The starting design is a nanobody set against the helices of a bacterial HigA family antidote protein, the antitoxin of a toxin–antitoxin module.

Target: MSRPPTHPGEYIEETLEELNMSARELSLVLGVPTNRITEIVRGRRGITADTALRIGRWLGTGPDVWMNLQKTWELRTAEQDHGADIERSVRPREVAEADSPVYGT

Starting binder: EVQLVESGGGVVQPGGSLRLSCVASRISSKIRLAAWYRQTPGNQRDWLATIMLKGTTFYADSVKGRFTVSRDNAKNTVYLQMNSLRPEDTALYYCRDFKPDYWGQGTLVTVSS

This is the structural model for those sequences.
Amino acid sequence: MSRPPTHPGEYIEETLEELNMSARELSLVLGVPTNRITEIVRGRRGITADTALRIGRWLGTGPDVWMNLQKTWELRTAEQDHGADIERSVRPREVAEADSPVYGT
Amino acid sequence: EVQLVESGGGVVQPGGSLRLSCVASRISSKIRLAAWYRQTPGNQRDWLATIMLKGTTFYADSVKGRFTVSRDNAKNTVYLQMNSLRPEDTALYYCRDFKPDYWGQGTLVTVSS
């Protein structure tokens, strides 16, 4: 029932819609197989560094924003799928109470 | 033919704020996928933020948390709110509309003490 994290492919799909382009047209622009684009848009494939470099050059954003979207999706997905198990099975490293940092991870 | 006009640039002190505007000159053309860039002397244009017609936004790491892109579709206008400005934010700021692929002429922002 919780909303799944936004896959980076949803942003690619929205971009294609706003530019009135197909996945095939994008694949030709990027020099990649069409199924790479369709699988990303469907949320079945992540954005790799190679794909991020290609999209980043095409849109003029550079690759970092695309890698960050992928990272965020992976972390949010793992938190939803495994977070409770991780909290039960992995304890924080204990530190002295007087020295506990305010900004621990 | 769409022409984009940026405005709102000026001189501000470090820590100050500015709001840039980008408007399409023709009523028949709606800004759809839009972005803000900046350029310093001797450098390539750096991407800052993108906004989609539906309101989805992306930011470069360098400005995330300080800059906010927004739009008013009734006015066919895209904005860039810039807070906590630093001297390194001094640049010529450009608006881009991706369909058709147009750039504005730019608006100068100078951050100096």

Residues are numbered sequentially along each chain, not by an antibody scheme. All structures and binding outcomes here are computed, not measured.

The binder's CDR2 lies along an acidic target helix. Met52 rests against the target's Glu14, Thr15 and Glu18, Lys54 pairs with Glu17, Thr56 hydrogen-bonds to Glu14, and Phe58 covers Tyr11 and Leu69. The binder's Leu33 and Lys99 meet target Leu19, while Phe98 meets target Leu59. From the framework, Tyr37, Trp47 and Asp61 reach the target between Leu59 and Asn68.

Each variant is built on, and compared with, the best design so far, called the incumbent.

## Isoleucine at 96

Applied to this binder, p.Arg96Ile is predicted to be highly detrimental to binding. Arg96, in CDR3, only grazes target Leu59, and isoleucine makes no lasting contact. The binder also loses Leu33's contact with Leu19 and Asp61's hydrogen bond to Asn68, suggesting that the arginine supports the wider interface.

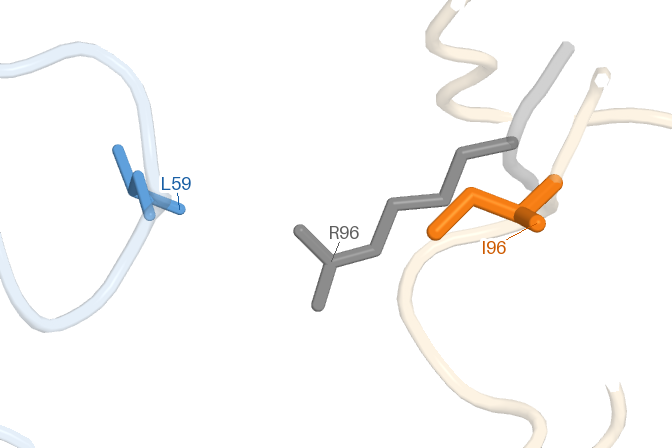
p.Arg96Ile near target Leu59, with the old side chain gray, the new one orange and target residues blue. Only one of the repeated predictions is pictured each time, with dashes for its possible hydrogen bonds; the discussion ignores those that don't recur across predictions.

## Lysine at 33

For p.Leu33Lys, the prediction is a large regression. Leu33, in CDR1, lies against target Leu19; with lysine, the binder cannot be placed reliably. A charge probably suits this nonpolar contact poorly.

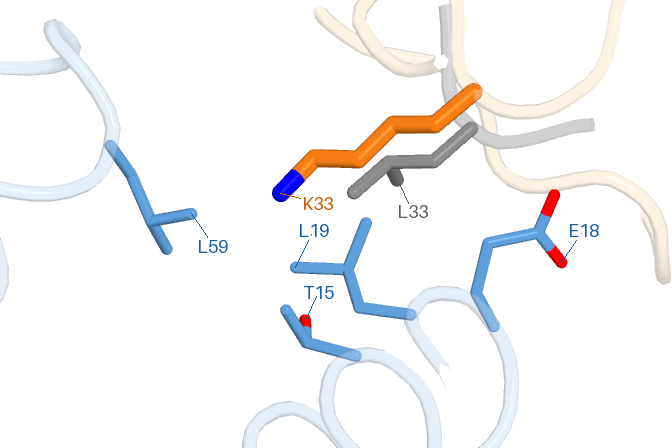
p.Leu33Lys with target Thr15, Glu18, Leu19 and Leu59.

## Tyrosine at 53

In the p.Leu53Tyr variant, predicted binding is about as strong as the incumbent's. Both residues hydrogen-bond to target Glu18 through their backbone, which a side-chain swap can leave intact.

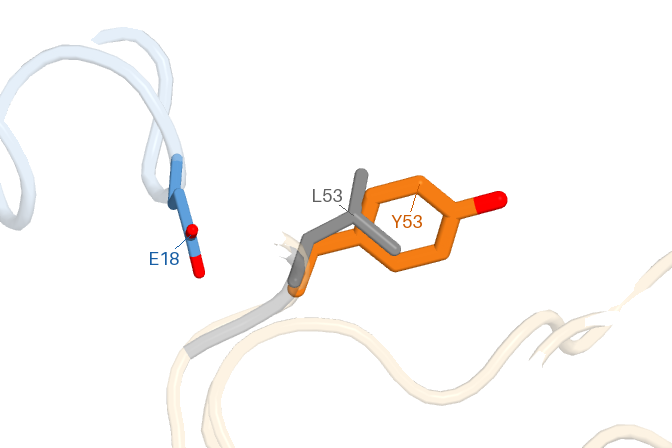
p.Leu53Tyr beside target Glu18.

## Serine at 33

With p.Leu33Ser, the binder is expected to hold the target far less firmly. Serine trades the Leu19 contact for a hydrogen bond to target Glu18, while the binder's Phe58 leaves Leu69 and Phe98 leaves Leu59. A small polar group seems a poor substitute for leucine's nonpolar bulk.

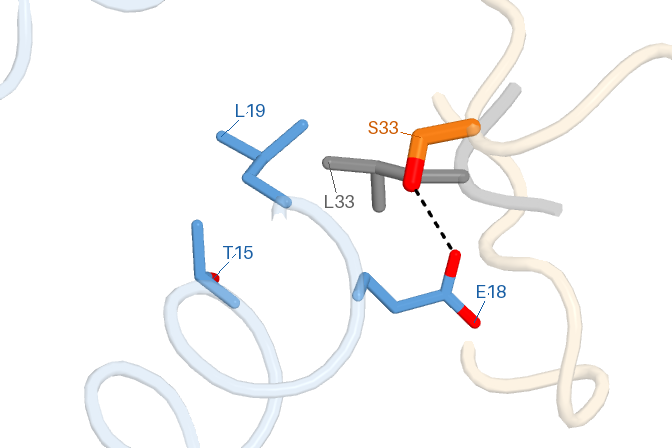
p.Leu33Ser with target Thr15, Glu18 and Leu19.

## Arginine at 98

The mutation p.Phe98Arg is predicted to harm binding. Arginine keeps the contact with target Leu59 and adds hydrogen bonds to the backbone of Trp58 and Leu59. However, the binder's Tyr37 loses its own bond to Leu59, and Phe58 shifts from Leu69 to Trp66. The new bonds may simply displace a useful one.

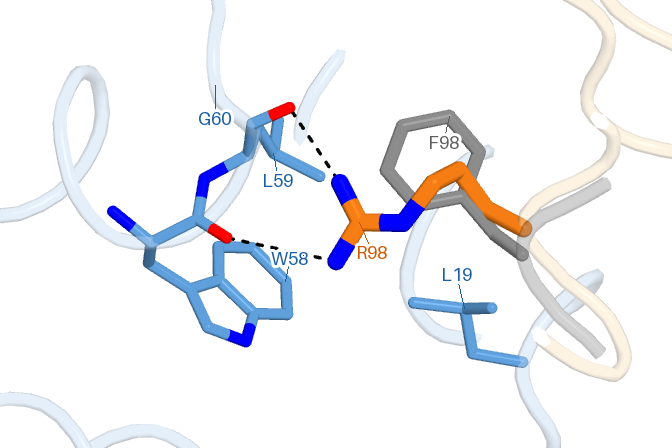
p.Phe98Arg with target Leu19, Trp58, Leu59 and Gly60.

## Tryptophan at 33, aspartate at 99

The pair p.Leu33Trp/p.Lys99Asp marks a steep computed decline. Both original residues touch target Leu19, and Lys99 also bonds to its backbone; the variant has no dependable placement. Excess bulk or a negative charge near the acidic helix could be responsible, but the effects cannot be separated.

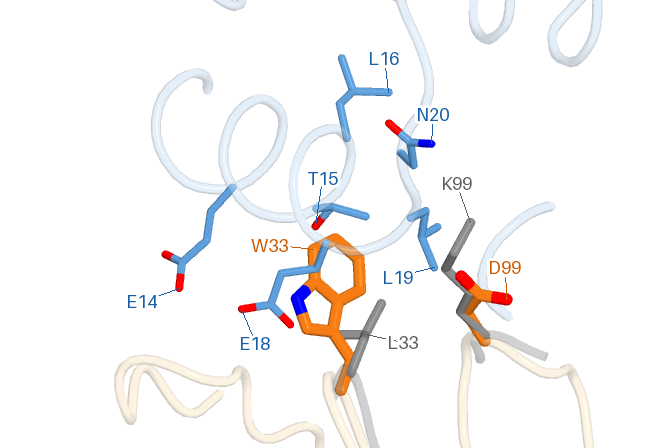
p.Leu33Trp/p.Lys99Asp laid onto the incumbent's pose, with target residues including Glu18, Leu19 and Asn20.

## Arginine at 52, glycine at 58

In the p.Met52Arg/p.Phe58Gly variant, modelled binding is much weaker. Met52 and Phe58 cover the target's helical surface, including Thr15 and Tyr11, and without them the pose is uncertain. Lost nonpolar packing is a plausible cause, though neither mutation is tested alone.

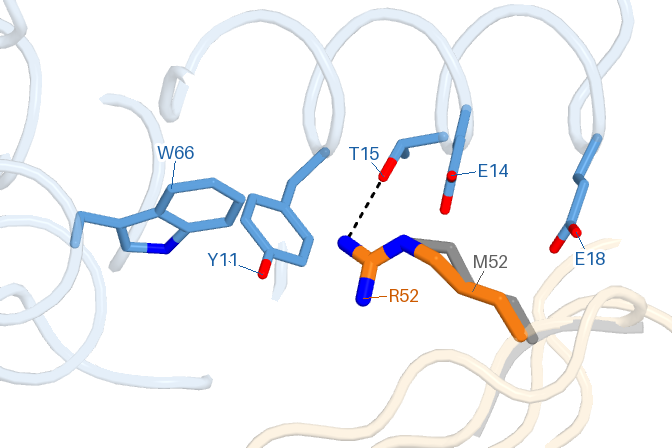
p.Met52Arg with target Tyr11, Glu14, Thr15, Glu18 and Trp66.

## Alanine at 54

With p.Lys54Ala, the predicted grip loosens. The salt bridge to target Glu17 disappears, and alanine merely brushes Glu14 and Glu18. Positive charge appears useful along this helix.

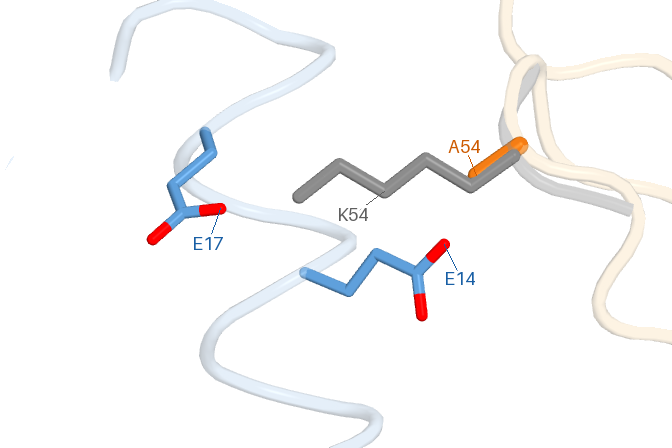
p.Lys54Ala with target Glu14 and Glu17.

## Methionine at 96

Applied to the incumbent, p.Arg96Met is predicted to be detrimental. Methionine has no stable target contact, although the binder's Phe98 gains Leu19 and Trp58. The loss is smaller than with isoleucine, perhaps because an unbranched chain better imitates arginine.

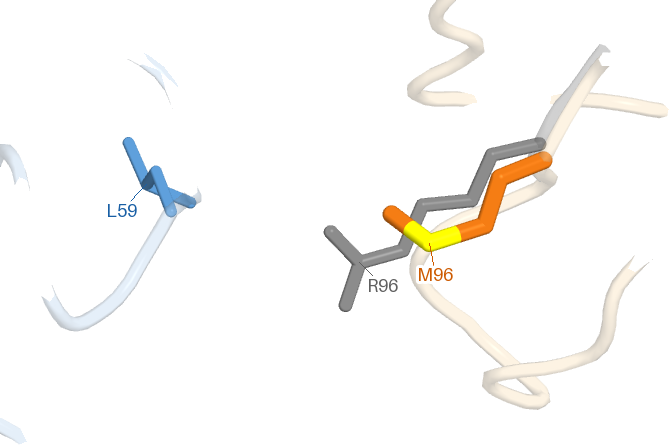
p.Arg96Met near target Leu59.

## Tyrosine at 32

For p.Arg32Tyr, the prediction is an improvement, and it becomes the incumbent. Either CDR1 residue only skims target Glu18. The binder's Lys99 moves its hydrogen bond from the backbone of Leu19 to that of Glu18, but the contacts do not clearly explain the gain.

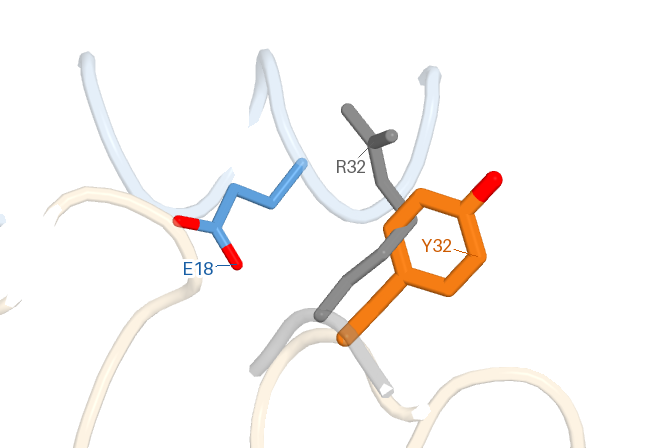
p.Arg32Tyr beside target Glu18.

## Aspartate at 59

In the p.Tyr59Asp variant, computed binding is essentially unchanged, so the binder keeps Tyr59. Both residues sit at the margin, just reaching target Val65. Elsewhere, Met52 gains Tyr11 and Phe58 exchanges Leu69 for Trp66, with no evident net benefit.

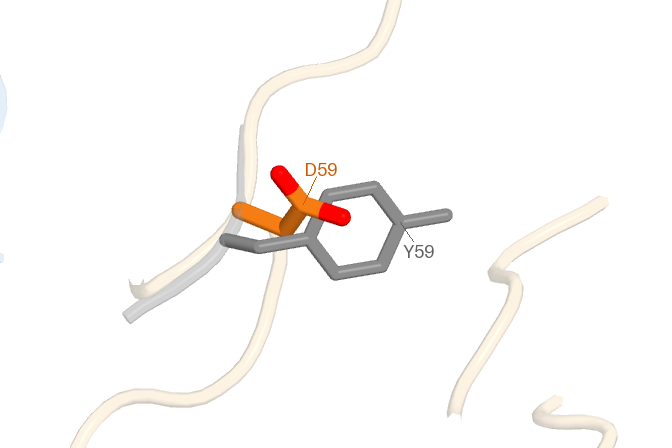
p.Tyr59Asp, with no target residue close enough to be drawn.

## Proline at 56

With p.Thr56Pro, the binder is predicted to hold on much less firmly. Proline still touches target Tyr11 but cannot donate threonine's hydrogen bond to Glu14, and its ring may strain CDR2. The binder's Tyr37 and Trp47 also lose target Gly60; new contacts from Met52 and Arg96 do not compensate.

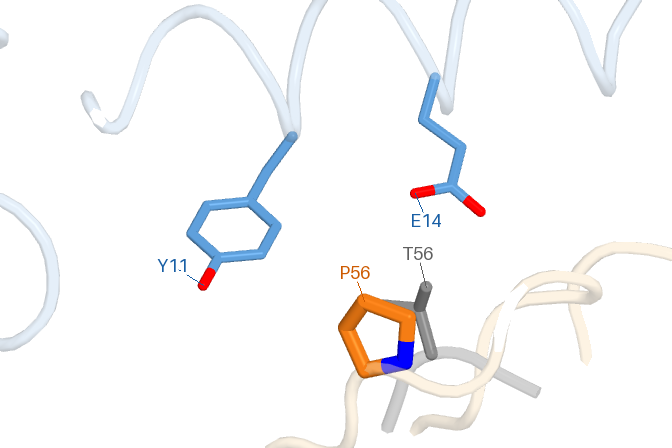
p.Thr56Pro with target Tyr11 and Glu14.

## Glycine at 32

The mutation p.Tyr32Gly is predicted to be neutral, and Tyr32 stays. Contact with target Glu18 remains marginal, Lys99 bonds to Leu19 again instead of Glu18, and Tyr37 loses its bond to Gly60. Since the ring is dispensable, the earlier gain may have come from removing arginine.

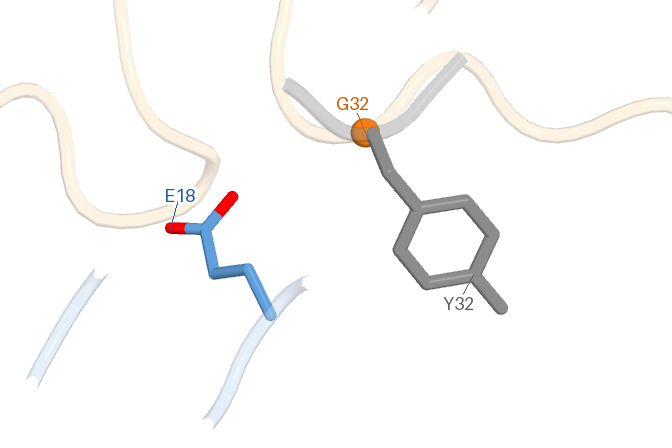
p.Tyr32Gly beside target Glu18.

## Arginine at 56

For p.Thr56Arg, the computed result is an advance, carried forward alongside Tyr32. Where threonine offers a hydrogen bond, arginine forms salt bridges with target Glu10 and Glu14 and lies against Tyr11 and Glu14. Its reach and charge probably explain the gain. Nearby, Met52 shifts from Thr15 to Tyr11, and Phe58 from Leu69 to Trp66.

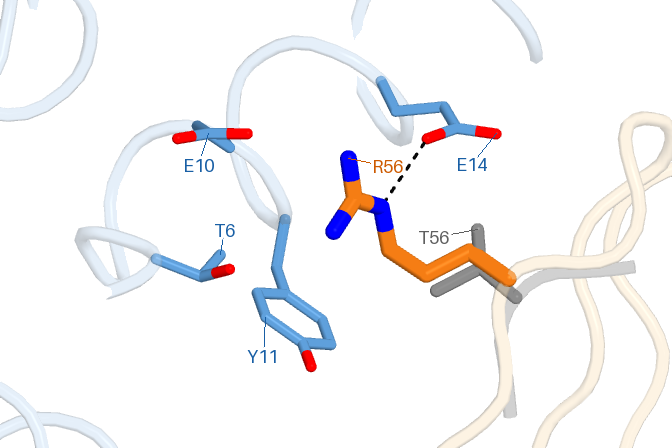
p.Thr56Arg with target Thr6, Glu10, Tyr11 and Glu14.

## Serine at 56

In the p.Arg56Ser variant, predicted binding is far weaker. Serine hydrogen-bonds to target Glu14 but gives up the salt bridges and the Tyr11 contact, and the binder's Phe58 loses Val65 and Trp66. A hydrogen bond alone apparently cannot replace a long, charged side chain.

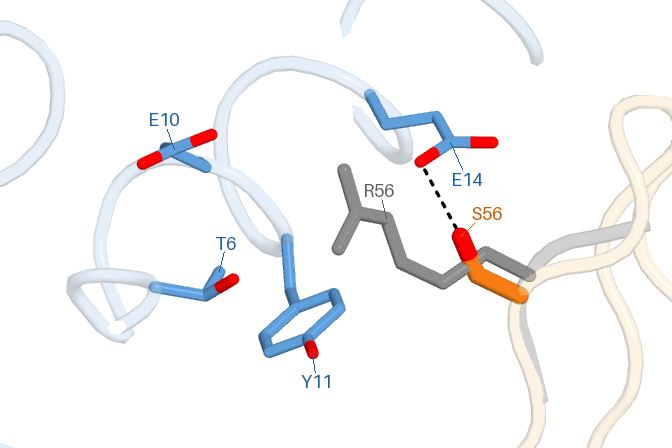
p.Arg56Ser with target Thr6, Glu10, Tyr11 and Glu14.

## Arginine at 53

With p.Leu53Arg, the binder is expected to hold about as firmly, and Leu53 remains. The backbone bond to target Glu18 persists and no salt bridge appears. Positive charge seems to help only where it engages a partner.

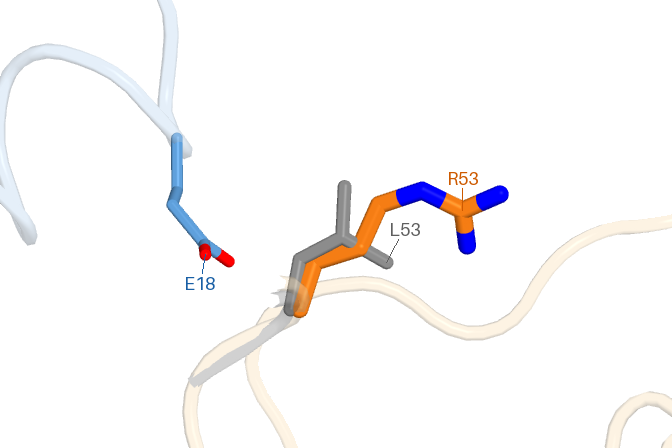
p.Leu53Arg beside target Glu18.

## Proline at 96

Applied to the incumbent, p.Arg96Pro is predicted to damage binding severely. Arginine's light contacts with target Leu59 and Gly60 vanish, and the binder adopts a different pose. Proline may distort the base of CDR3, in addition to removing the arginine.

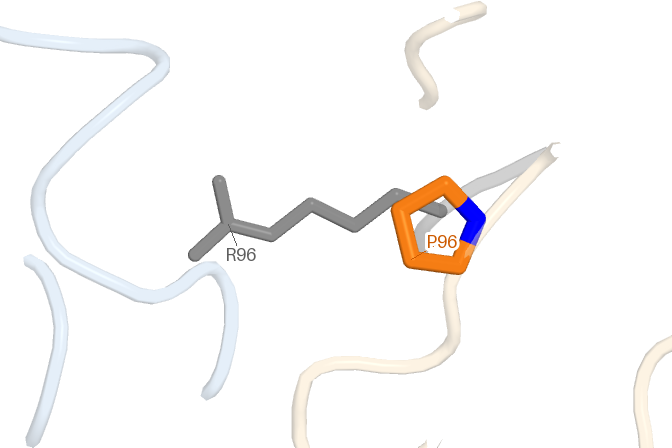
p.Arg96Pro, with the incumbent laid onto the new pose and no target residue close enough to be drawn.

## Tyrosine at 52, leucine at 58

The pair p.Met52Tyr/p.Phe58Leu is a predicted improvement and becomes the incumbent. Tyr52 keeps methionine's contacts with target Tyr11, Glu14 and Glu18, adds Thr15, and hydrogen-bonds to Thr15 and the Tyr11 backbone. Leu58 retains Tyr11, Val65 and Trp66 and adds Leu69. The binder's Arg96 now bonds to the Leu59 backbone, while Tyr37 and Lys99 lose bonds to Gly60 and Glu18. The smaller leucine may make room for tyrosine, but neither can be credited alone.

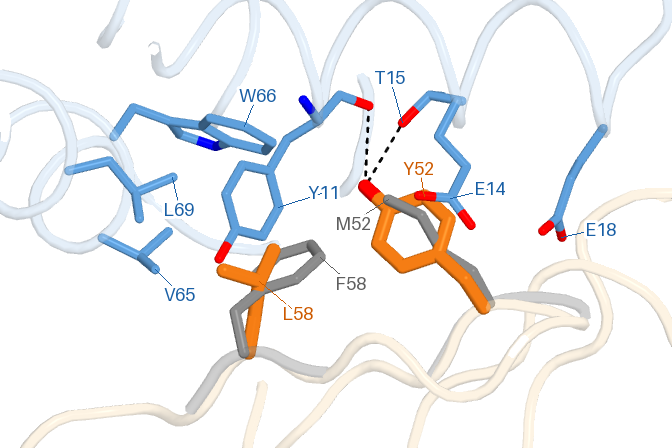
p.Met52Tyr/p.Phe58Leu with target Tyr11, Glu14, Thr15, Glu18, Val65, Trp66 and Leu69.

## What this target wants

The best design carries p.Arg32Tyr/p.Met52Tyr/p.Thr56Arg/p.Phe58Leu. Its modelled interface is confident, and it is predicted to bind far better than the start.

Final binder: EVQLVESGGGVVQPGGSLRLSCVASRISSKIYLAAWYRQTPGNQRDWLATIYLKGRTLYADSVKGRFTVSRDNAKNTVYLQMNSLRPEDTALYYCRDFKPDYWGQGTLVTVSS

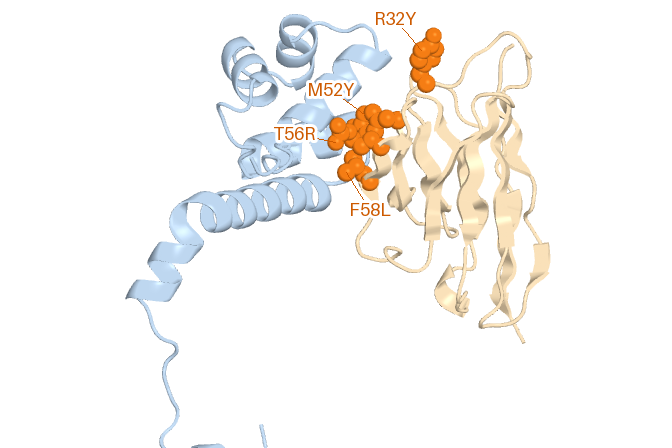
The final complex, with the target pale blue, the binder pale orange and the mutated side chains as orange spheres.

The predictions favor a CDR2 that combines charge with close packing. Binder position 56 does best with a long, positive side chain reaching target Glu10 and Glu14, and 54 prefers lysine to alanine. At 52 and 58, the favored pairing is a hydrogen-bonding aromatic against the acidic helix and a leucine among target Tyr11, Val65, Trp66 and Leu69.

They also favor keeping nonpolar Leu33 against target Leu19 and Phe98 against target Leu59, along with Arg96, which outperforms every replacement tried despite its sparse contacts. Framework residues Tyr37, Trp47 and Asp61 remain in contact, though they are never varied. Binder positions 53 and 59 tolerate the changes tried, and 32 accepts tyrosine or glycine.

On these predictions, avoid lysine or serine at 33, proline or serine at 56, arginine at 98, and trading established nonpolar contacts for an isolated hydrogen bond.